Side-chain substitutions in a nanobody against a Paenibacillus nucleotidyltransferase

The target, a nucleotidyltransferase family protein from Paenibacillus: MASQDGELQLRLIHTLSQSPILNALFTAAQSLEPLPYYIGAGCLVQTVWNELTGRPLNYGISDIDIIYFNDNDLSYAAENKVVERAKTLFSHLPFPVDIKNQARVHLWYQDKFGIELRPYSSLEDAINSWPTTATCLGARLNSDHRWQIYAPYGLEDLFGLIVRPNKALIDEGIYYSKTHKWSRKWPELHIASW

The starting binder, a nanobody of 124 residues: QVQLQESGGGLVQPGSSLRLSCAASGFSFSDFVIHWVRQAPGKGPEWVSSISADGSKSNYATSVKGRFSISRDNPSKTLYLQMNSLRPEDSAVYYCAALDIKRRGYLVTIKLYRGQGTQVTVSS

Backbone model:
Amino acid sequence: MASQDGELQLRLIHTLSQSPILNALFTAAQSLEPLPYYIGAGCLVQTVWNELTGRPLNYGISDIDIIYFNDNDLSYAAENKVVERAKTLFSHLPFPVDIKNQARVHLWYQDKFGIELRPYSSLEDAINSWPTTATCLGARLNSDHRWQIYAPYGLEDLFGLIVRPNKALIDEGIYYSKTHKWSRKWPELHIASW
Amino acid sequence: QVQLQESGGGLVQPGSSLRLSCAASGFSFSDFVIHWVRQAPGKGPEWVSSISADGSKSNYATSVKGRFSISRDNPSKTLYLQMNSLRPEDSAVYYCAALDIKRRGYLVTIKLYRGQGTQVTVSS
């Protein structure tokens, strides 16, 4: 019932819409259509934390993550073609944009992080496994002016400044490494124990 | 064609009252939760208040609770915000907003309808 009111989604949209950088990002990303994609949680969550804590909206943001899903061609070359296109699309943004095909993450994840990963079936499947409940978040602004917001654990932890672990794909060491970095920039965060 | 138009803003002294209106057209107003949001220069947007489609339940931000009152008149497709005991920190552009929300699992698809806003300035 509370989510039918749309209060937290409206707060999210209004906060994100006030960032000129994010407005440019959301608009430029529309050229990725019809590929399924989301702007990843990092810059979204950090913008909200900045607003809630009275900081400039781009404070502490160093990069932007975009995820897309294409299981028709899992080759590195196909992903690199998308990466090169993204350099052109986002060339005017002041942050590097990292873009990755979530359909191929299982091909390199274990070698990089030592954790076995089954192939994702969708972007939503990937987001469900992200490290914290507040950062399980993807958003896009479609060319028809509709927002799509995927938040499998809701938005309450985000707006409550609560960081709670999602243990699907990370271990305790990775969790505290990430949350230690965030706490330096946003000491107001309430870091839940592992 | 969906349209939301706010009115009733102005320049007032601290402690004064103002009543904002939001006239709606082009959609089924009585089916929507409607919100007031405000934004002061150099600050992020602040959610102020919301009211259920039938008008039976209202919510307020802590910063305005007890001073502001939201209401709606569905036959006239009009939303109101009664603002009492105004303070300088209430100075902002005030927007009404309606959300067309569709859900599929945890995916929320939203069309936001928002007016151009009305300026409220509380000056001491």

The site combined the target's N-terminal region, including a helix bearing E7, L10, I13 and H14, with a strand and adjoining loop from R146 to P152. The nanobody's framework and CDR1 rested against the N-terminal region, while CDR3 touched the helix and ran alongside the strand, pairing with it through backbone hydrogen bonds. Numbering is sequential along each chain and follows no antibody scheme. All structures and effects on binding were computed, not measured.

The first round introduced L107I, T109L and K111L into CDR3, and predicted binding was essentially unchanged. I107 kept the leucine's contacts with target Q148 and Y150 and added E124. L109 let go of target R146, while L111 reached both H145 and R146. Other contacts formed, but the backbone hydrogen bond from binder Y106 to target A151 disappeared. The starting design was kept.

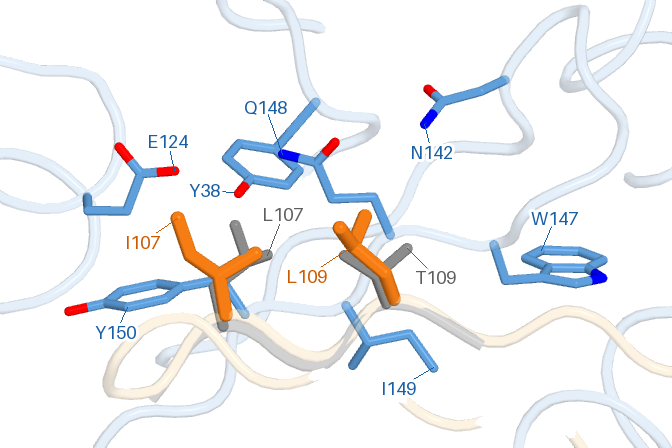
L107I and T109L beside target E124, Q148 and Y150, with old side chains in gray, new ones in orange and target residues in blue. Dashes in these pictures mark polar contacts in a single prediction; the description keeps to bonds found in a majority of the models.

In the second round, N59D with Y106R gave a predicted loss. Binder position 59, previously without a lasting contact, gained a hydrogen bond to target S3 but brought a negative charge near target E7. R106 still lay against target Y150 and P152, with a hydrogen bond to the backbone of P152 in place of A151. Either charge repulsion or the altered pairing could have been responsible.

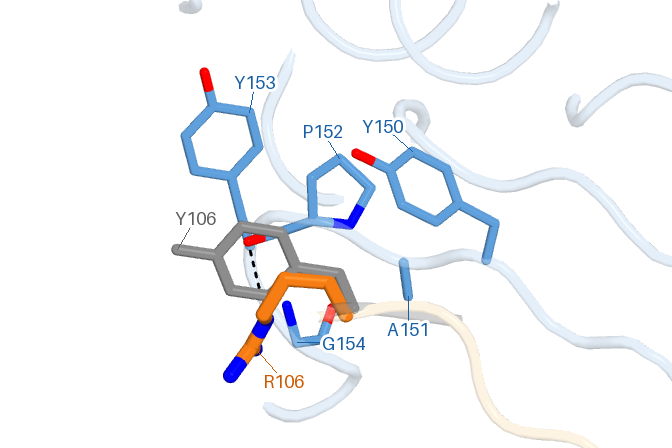
Y106R beside target Y150, A151 and P152.

The third round combined V33A, D54S and I110V, with no appreciable predicted effect. The smaller A33 only grazed target D5, and binder position 54 stayed out of the interface. V110 preserved the isoleucine's packing against target Q9 and I13 and its backbone bond to W147, suggesting that a shorter branched hydrocarbon sufficed.

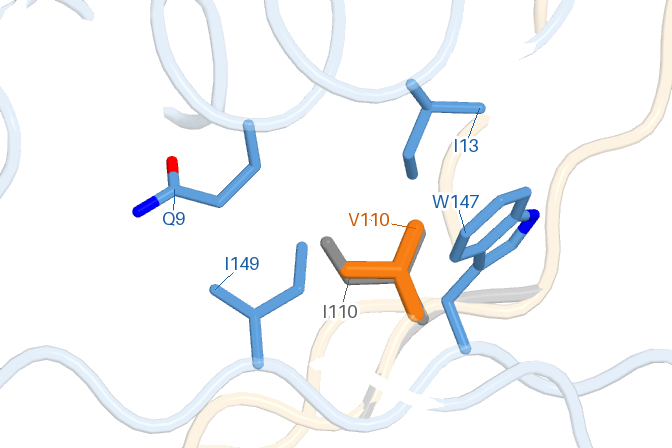
I110V among target Q9, I13, W147 and I149.

T109Y, tried alone in the fourth round, left predicted binding about level. The threonine had touched target R146 and Q148, whereas the tyrosine touched only Q148. Binder L112 gained contact with target I13, binder L99 left target G6, and the backbone bond to target A151 again lapsed at no evident net cost.

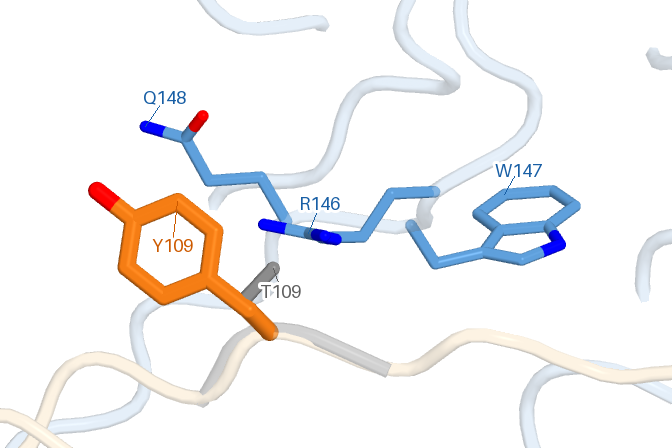
T109Y beside target R146, W147 and Q148.

The fifth round made the single substitution I110E, which was predicted to impair binding severely. The isoleucine had linked the two parts of the site, its backbone paired with target W147 and its side chain against Q9 and I13. The variant could not be placed reliably, so its contacts were unknown. A likely cause was the cost of stripping water from a carboxylate in a largely nonpolar setting.

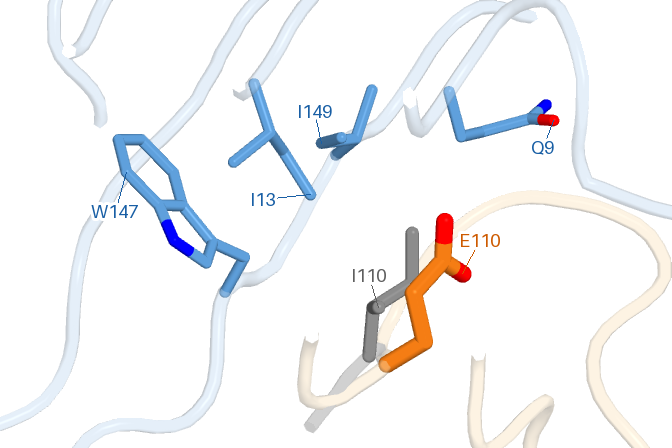
I110E laid onto the earlier design's pose, among target Q9, I13, W147 and I149.

V33K and R103L followed in the sixth round and produced a predicted loss. K33 added a salt bridge with target D5, but L103 gave up the arginine's packing and hydrogen bond to target S3, and the backbone bond to target A151 was lost. Salt bridges open to water often contribute little, which may be why this one did not compensate.

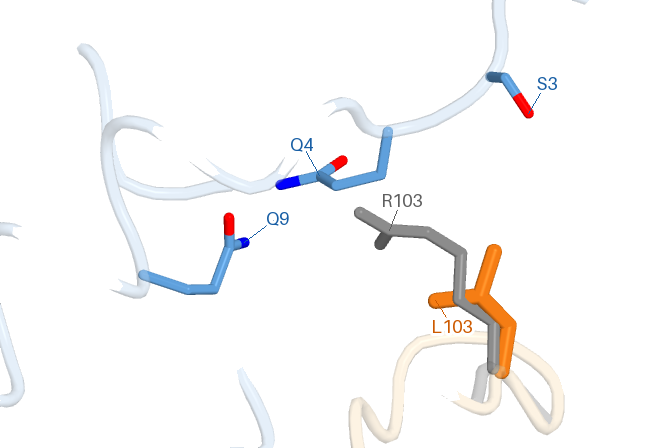
R103L near target S3, Q4 and Q9.

The seventh round paired Y106N with I110L and was predicted to be neutral. N106 reproduced the tyrosine's contacts with target Y150, A151 and P152, so an aromatic ring appeared dispensable. L110 retained the isoleucine's contacts and also leaned on target W147, while binder L107 and T109 drew away from target Q148.

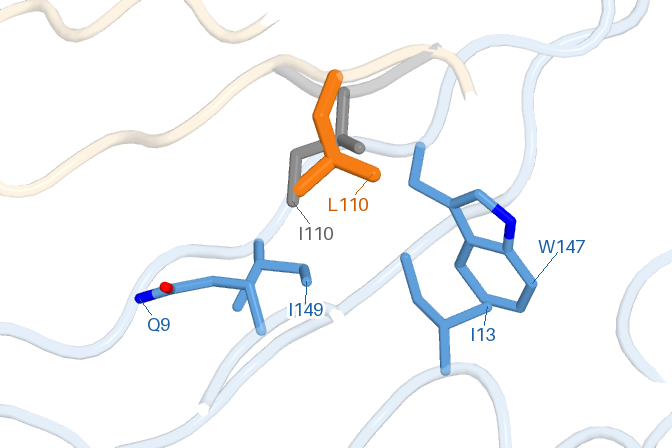
I110L among target Q9, I13, W147 and I149.

In the eighth round, I101Y alone was predicted to impair binding. This CDR3 isoleucine had only brushed target Q4, D5 and G6. The tyrosine settled against D5, but binder L99 lost target G6 and binder T109 lost target Q148, as though the ring had displaced the loop. The starting design remained the best design so far.

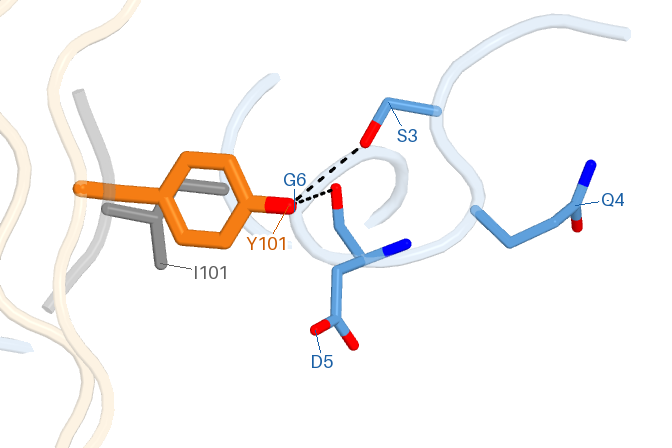
I101Y near target S3, Q4, D5 and G6.

The ninth round tried F32H with I101R and yielded a predicted gain. Where isoleucine had made glancing contact, R101 lay against target D5 and G6 and formed a hydrogen bond to Q9. Binder position 32 had no steady contact before or after. A long, flexible cation plausibly suited this polar, acidic stretch, although the substitutions were not tested separately. Both were carried forward.

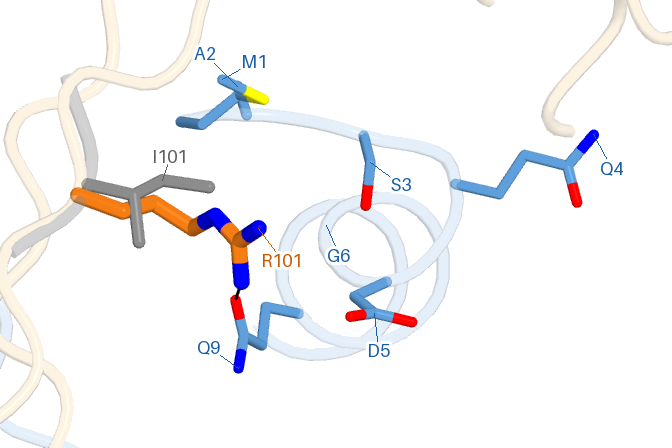
I101R near target Q4, D5, G6 and Q9.

On that background, the tenth round added V33A, A53H and L112I, which together were predicted to improve binding. Binder L112 had skimmed the helix, whereas I112 packed against target L10 and I13, and binder L107 gained target Y38. Binder positions 33 and 53 made no steady contact in either design. Closer hydrophobic packing was a reasonable explanation, but the credit belonged to the set, which became the best design so far.

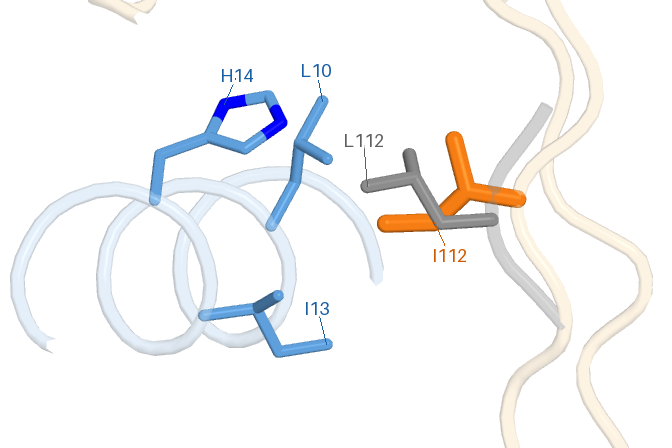
L112I beside target L10, I13 and H14.

The eleventh round brought H35Y, N59Y and Y106D, and with them a large predicted loss. Y35 kept target L10 but lost the histidine's contact with E7, and Y59 touched E7 without the hydrogen bond that N59 had by then acquired. D106 stayed against target Y150 and P152 but lost the backbone bond to A151. Poorer polar contact with E7 and a charge beside nonpolar rings may both have contributed.

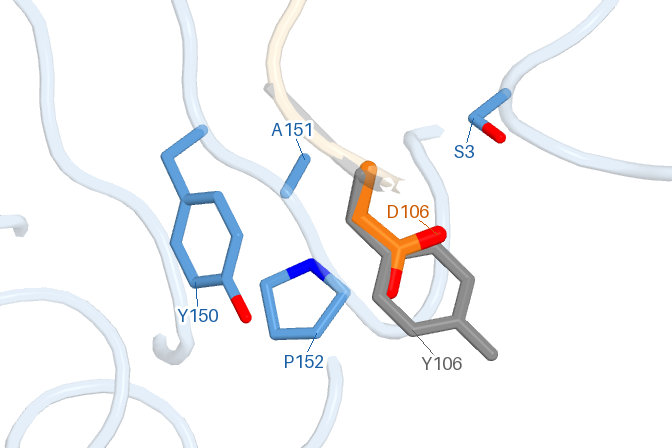
Y106D near target S3, Y150, A151 and P152.

In the twelfth round, S50D, L107Y and V108I were predicted to impair binding greatly. Binder S50 had lightly touched target E7, and D50 set a like charge beside it. Y107 lacked the leucine's contact with target Y38. I108 maintained the backbone bond to target I149, but binder Y106 parted from target A151 and P152. Repulsion and a disturbed strand edge probably outweighed the contacts gained elsewhere.

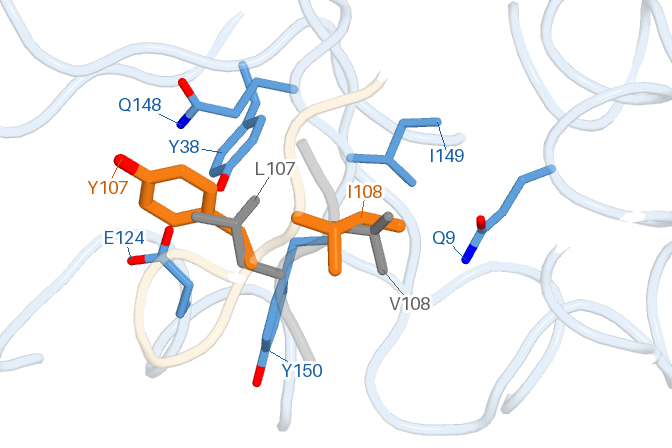
L107Y and V108I beside target Y38, Q148, I149 and Y150.

R101Y and I110L made up the thirteenth round, a predicted loss. Y101 kept target G6 but lost D5, and L110 again added packing against target W147. Binder L107 lost target Y38, and binder T109 lost its packing and hydrogen bond with target Q148. Since tyrosine at 101 had been unfavorable alone and L110 had appeared in a neutral pair, the tyrosine was the likelier cause.

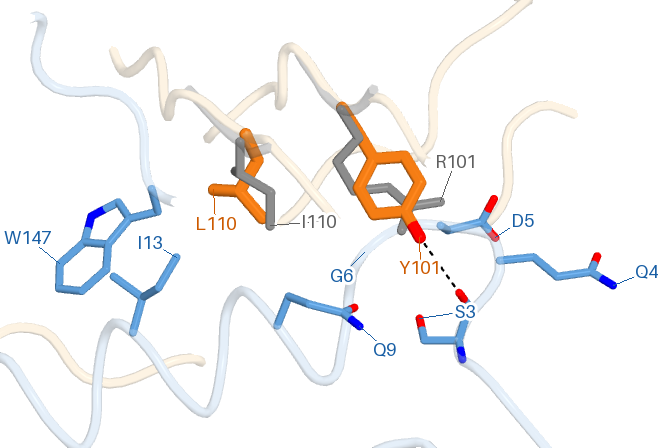
R101Y and I110L near target D5, G6, Q9, I13 and W147.

The fourteenth round combined S50Y, R101L and Y106W, and predicted binding hardly moved. L101 had only a slight hold on target D5 and G6, and binder L107 lost target Y38, but Y50 now rested on target D5 and E7. W106 preserved the tyrosine's contacts. Gains and losses may have cancelled, and the design from the tenth round was retained.

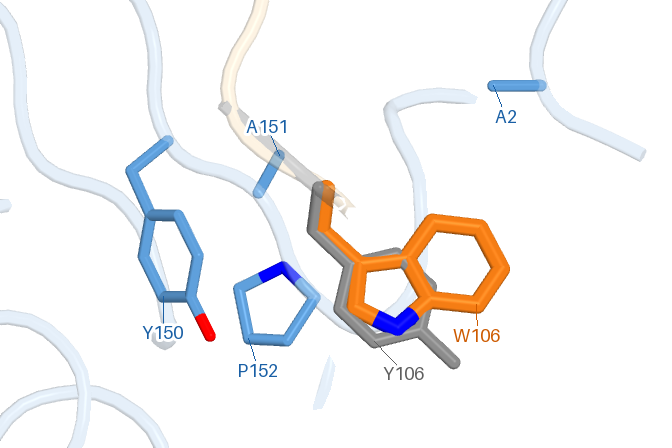
Y106W near target A2, Y150, A151 and P152.

The fifteenth round tested I34M in CDR1, which was predicted to improve binding. Neither isoleucine nor methionine made steady contact with the target, so the contacts did not explain the gain. The substitution was kept.

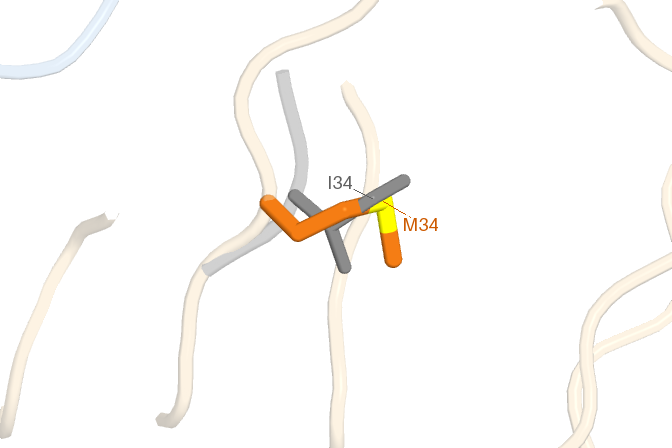
I34M, with no target residue close enough to be drawn.

The best design overall thus carried F32H, V33A, I34M, A53H, I101R and L112I. Its interface was modelled with confidence, and its predicted binding was far better than that of the start.

Its sequence: QVQLQESGGGLVQPGSSLRLSCAASGFSFSDHAMHWVRQAPGKGPEWVSSISHDGSKSNYATSVKGRFSISRDNPSKTLYLQMNSLRPEDSAVYYCAALDRKRRGYLVTIKIYRGQGTQVTVSS

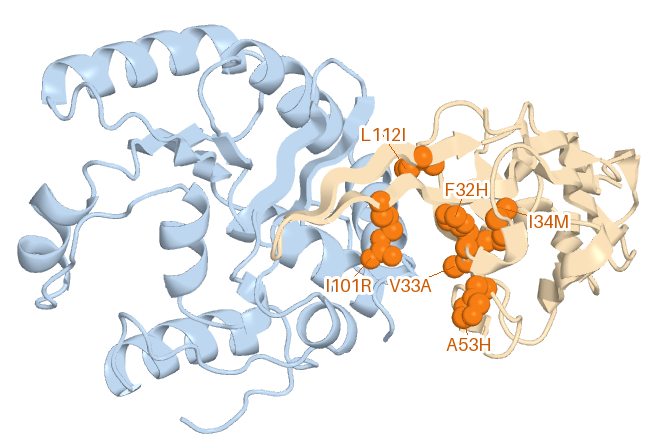
The final complex, with the target in pale blue, the binder in pale orange and the side chains that differ from the start as orange spheres.

Taken together, the predictions favored a binder that paired CDR3 positions 106, 108 and 110 with the backbone of target A151, I149 and W147 while covering the neighboring helix. Position 110 called for an aliphatic side chain, with isoleucine, valine and leucine all accommodated. The best design also placed I112 and L99 on the helix and L107 against target Y38, Q148 and Y150. Its framework residues V37, P45 and W47 extended the helix contact but were never varied. Position 106 accepted the uncharged tyrosine, tryptophan and asparagine.

Around the target's acidic D5 and E7, the favored binder offered polar or basic partners in H35, S50, N59 and R101, although leucine at 101 was tolerated in combination. M34 was favored for no visible reason. The predictions argued most directly against glutamate at 110 and tyrosine at 101. Less directly, since these came with other substitutions, they argued against aspartate at 50 or 59 beside target E7 and against either charge at 106.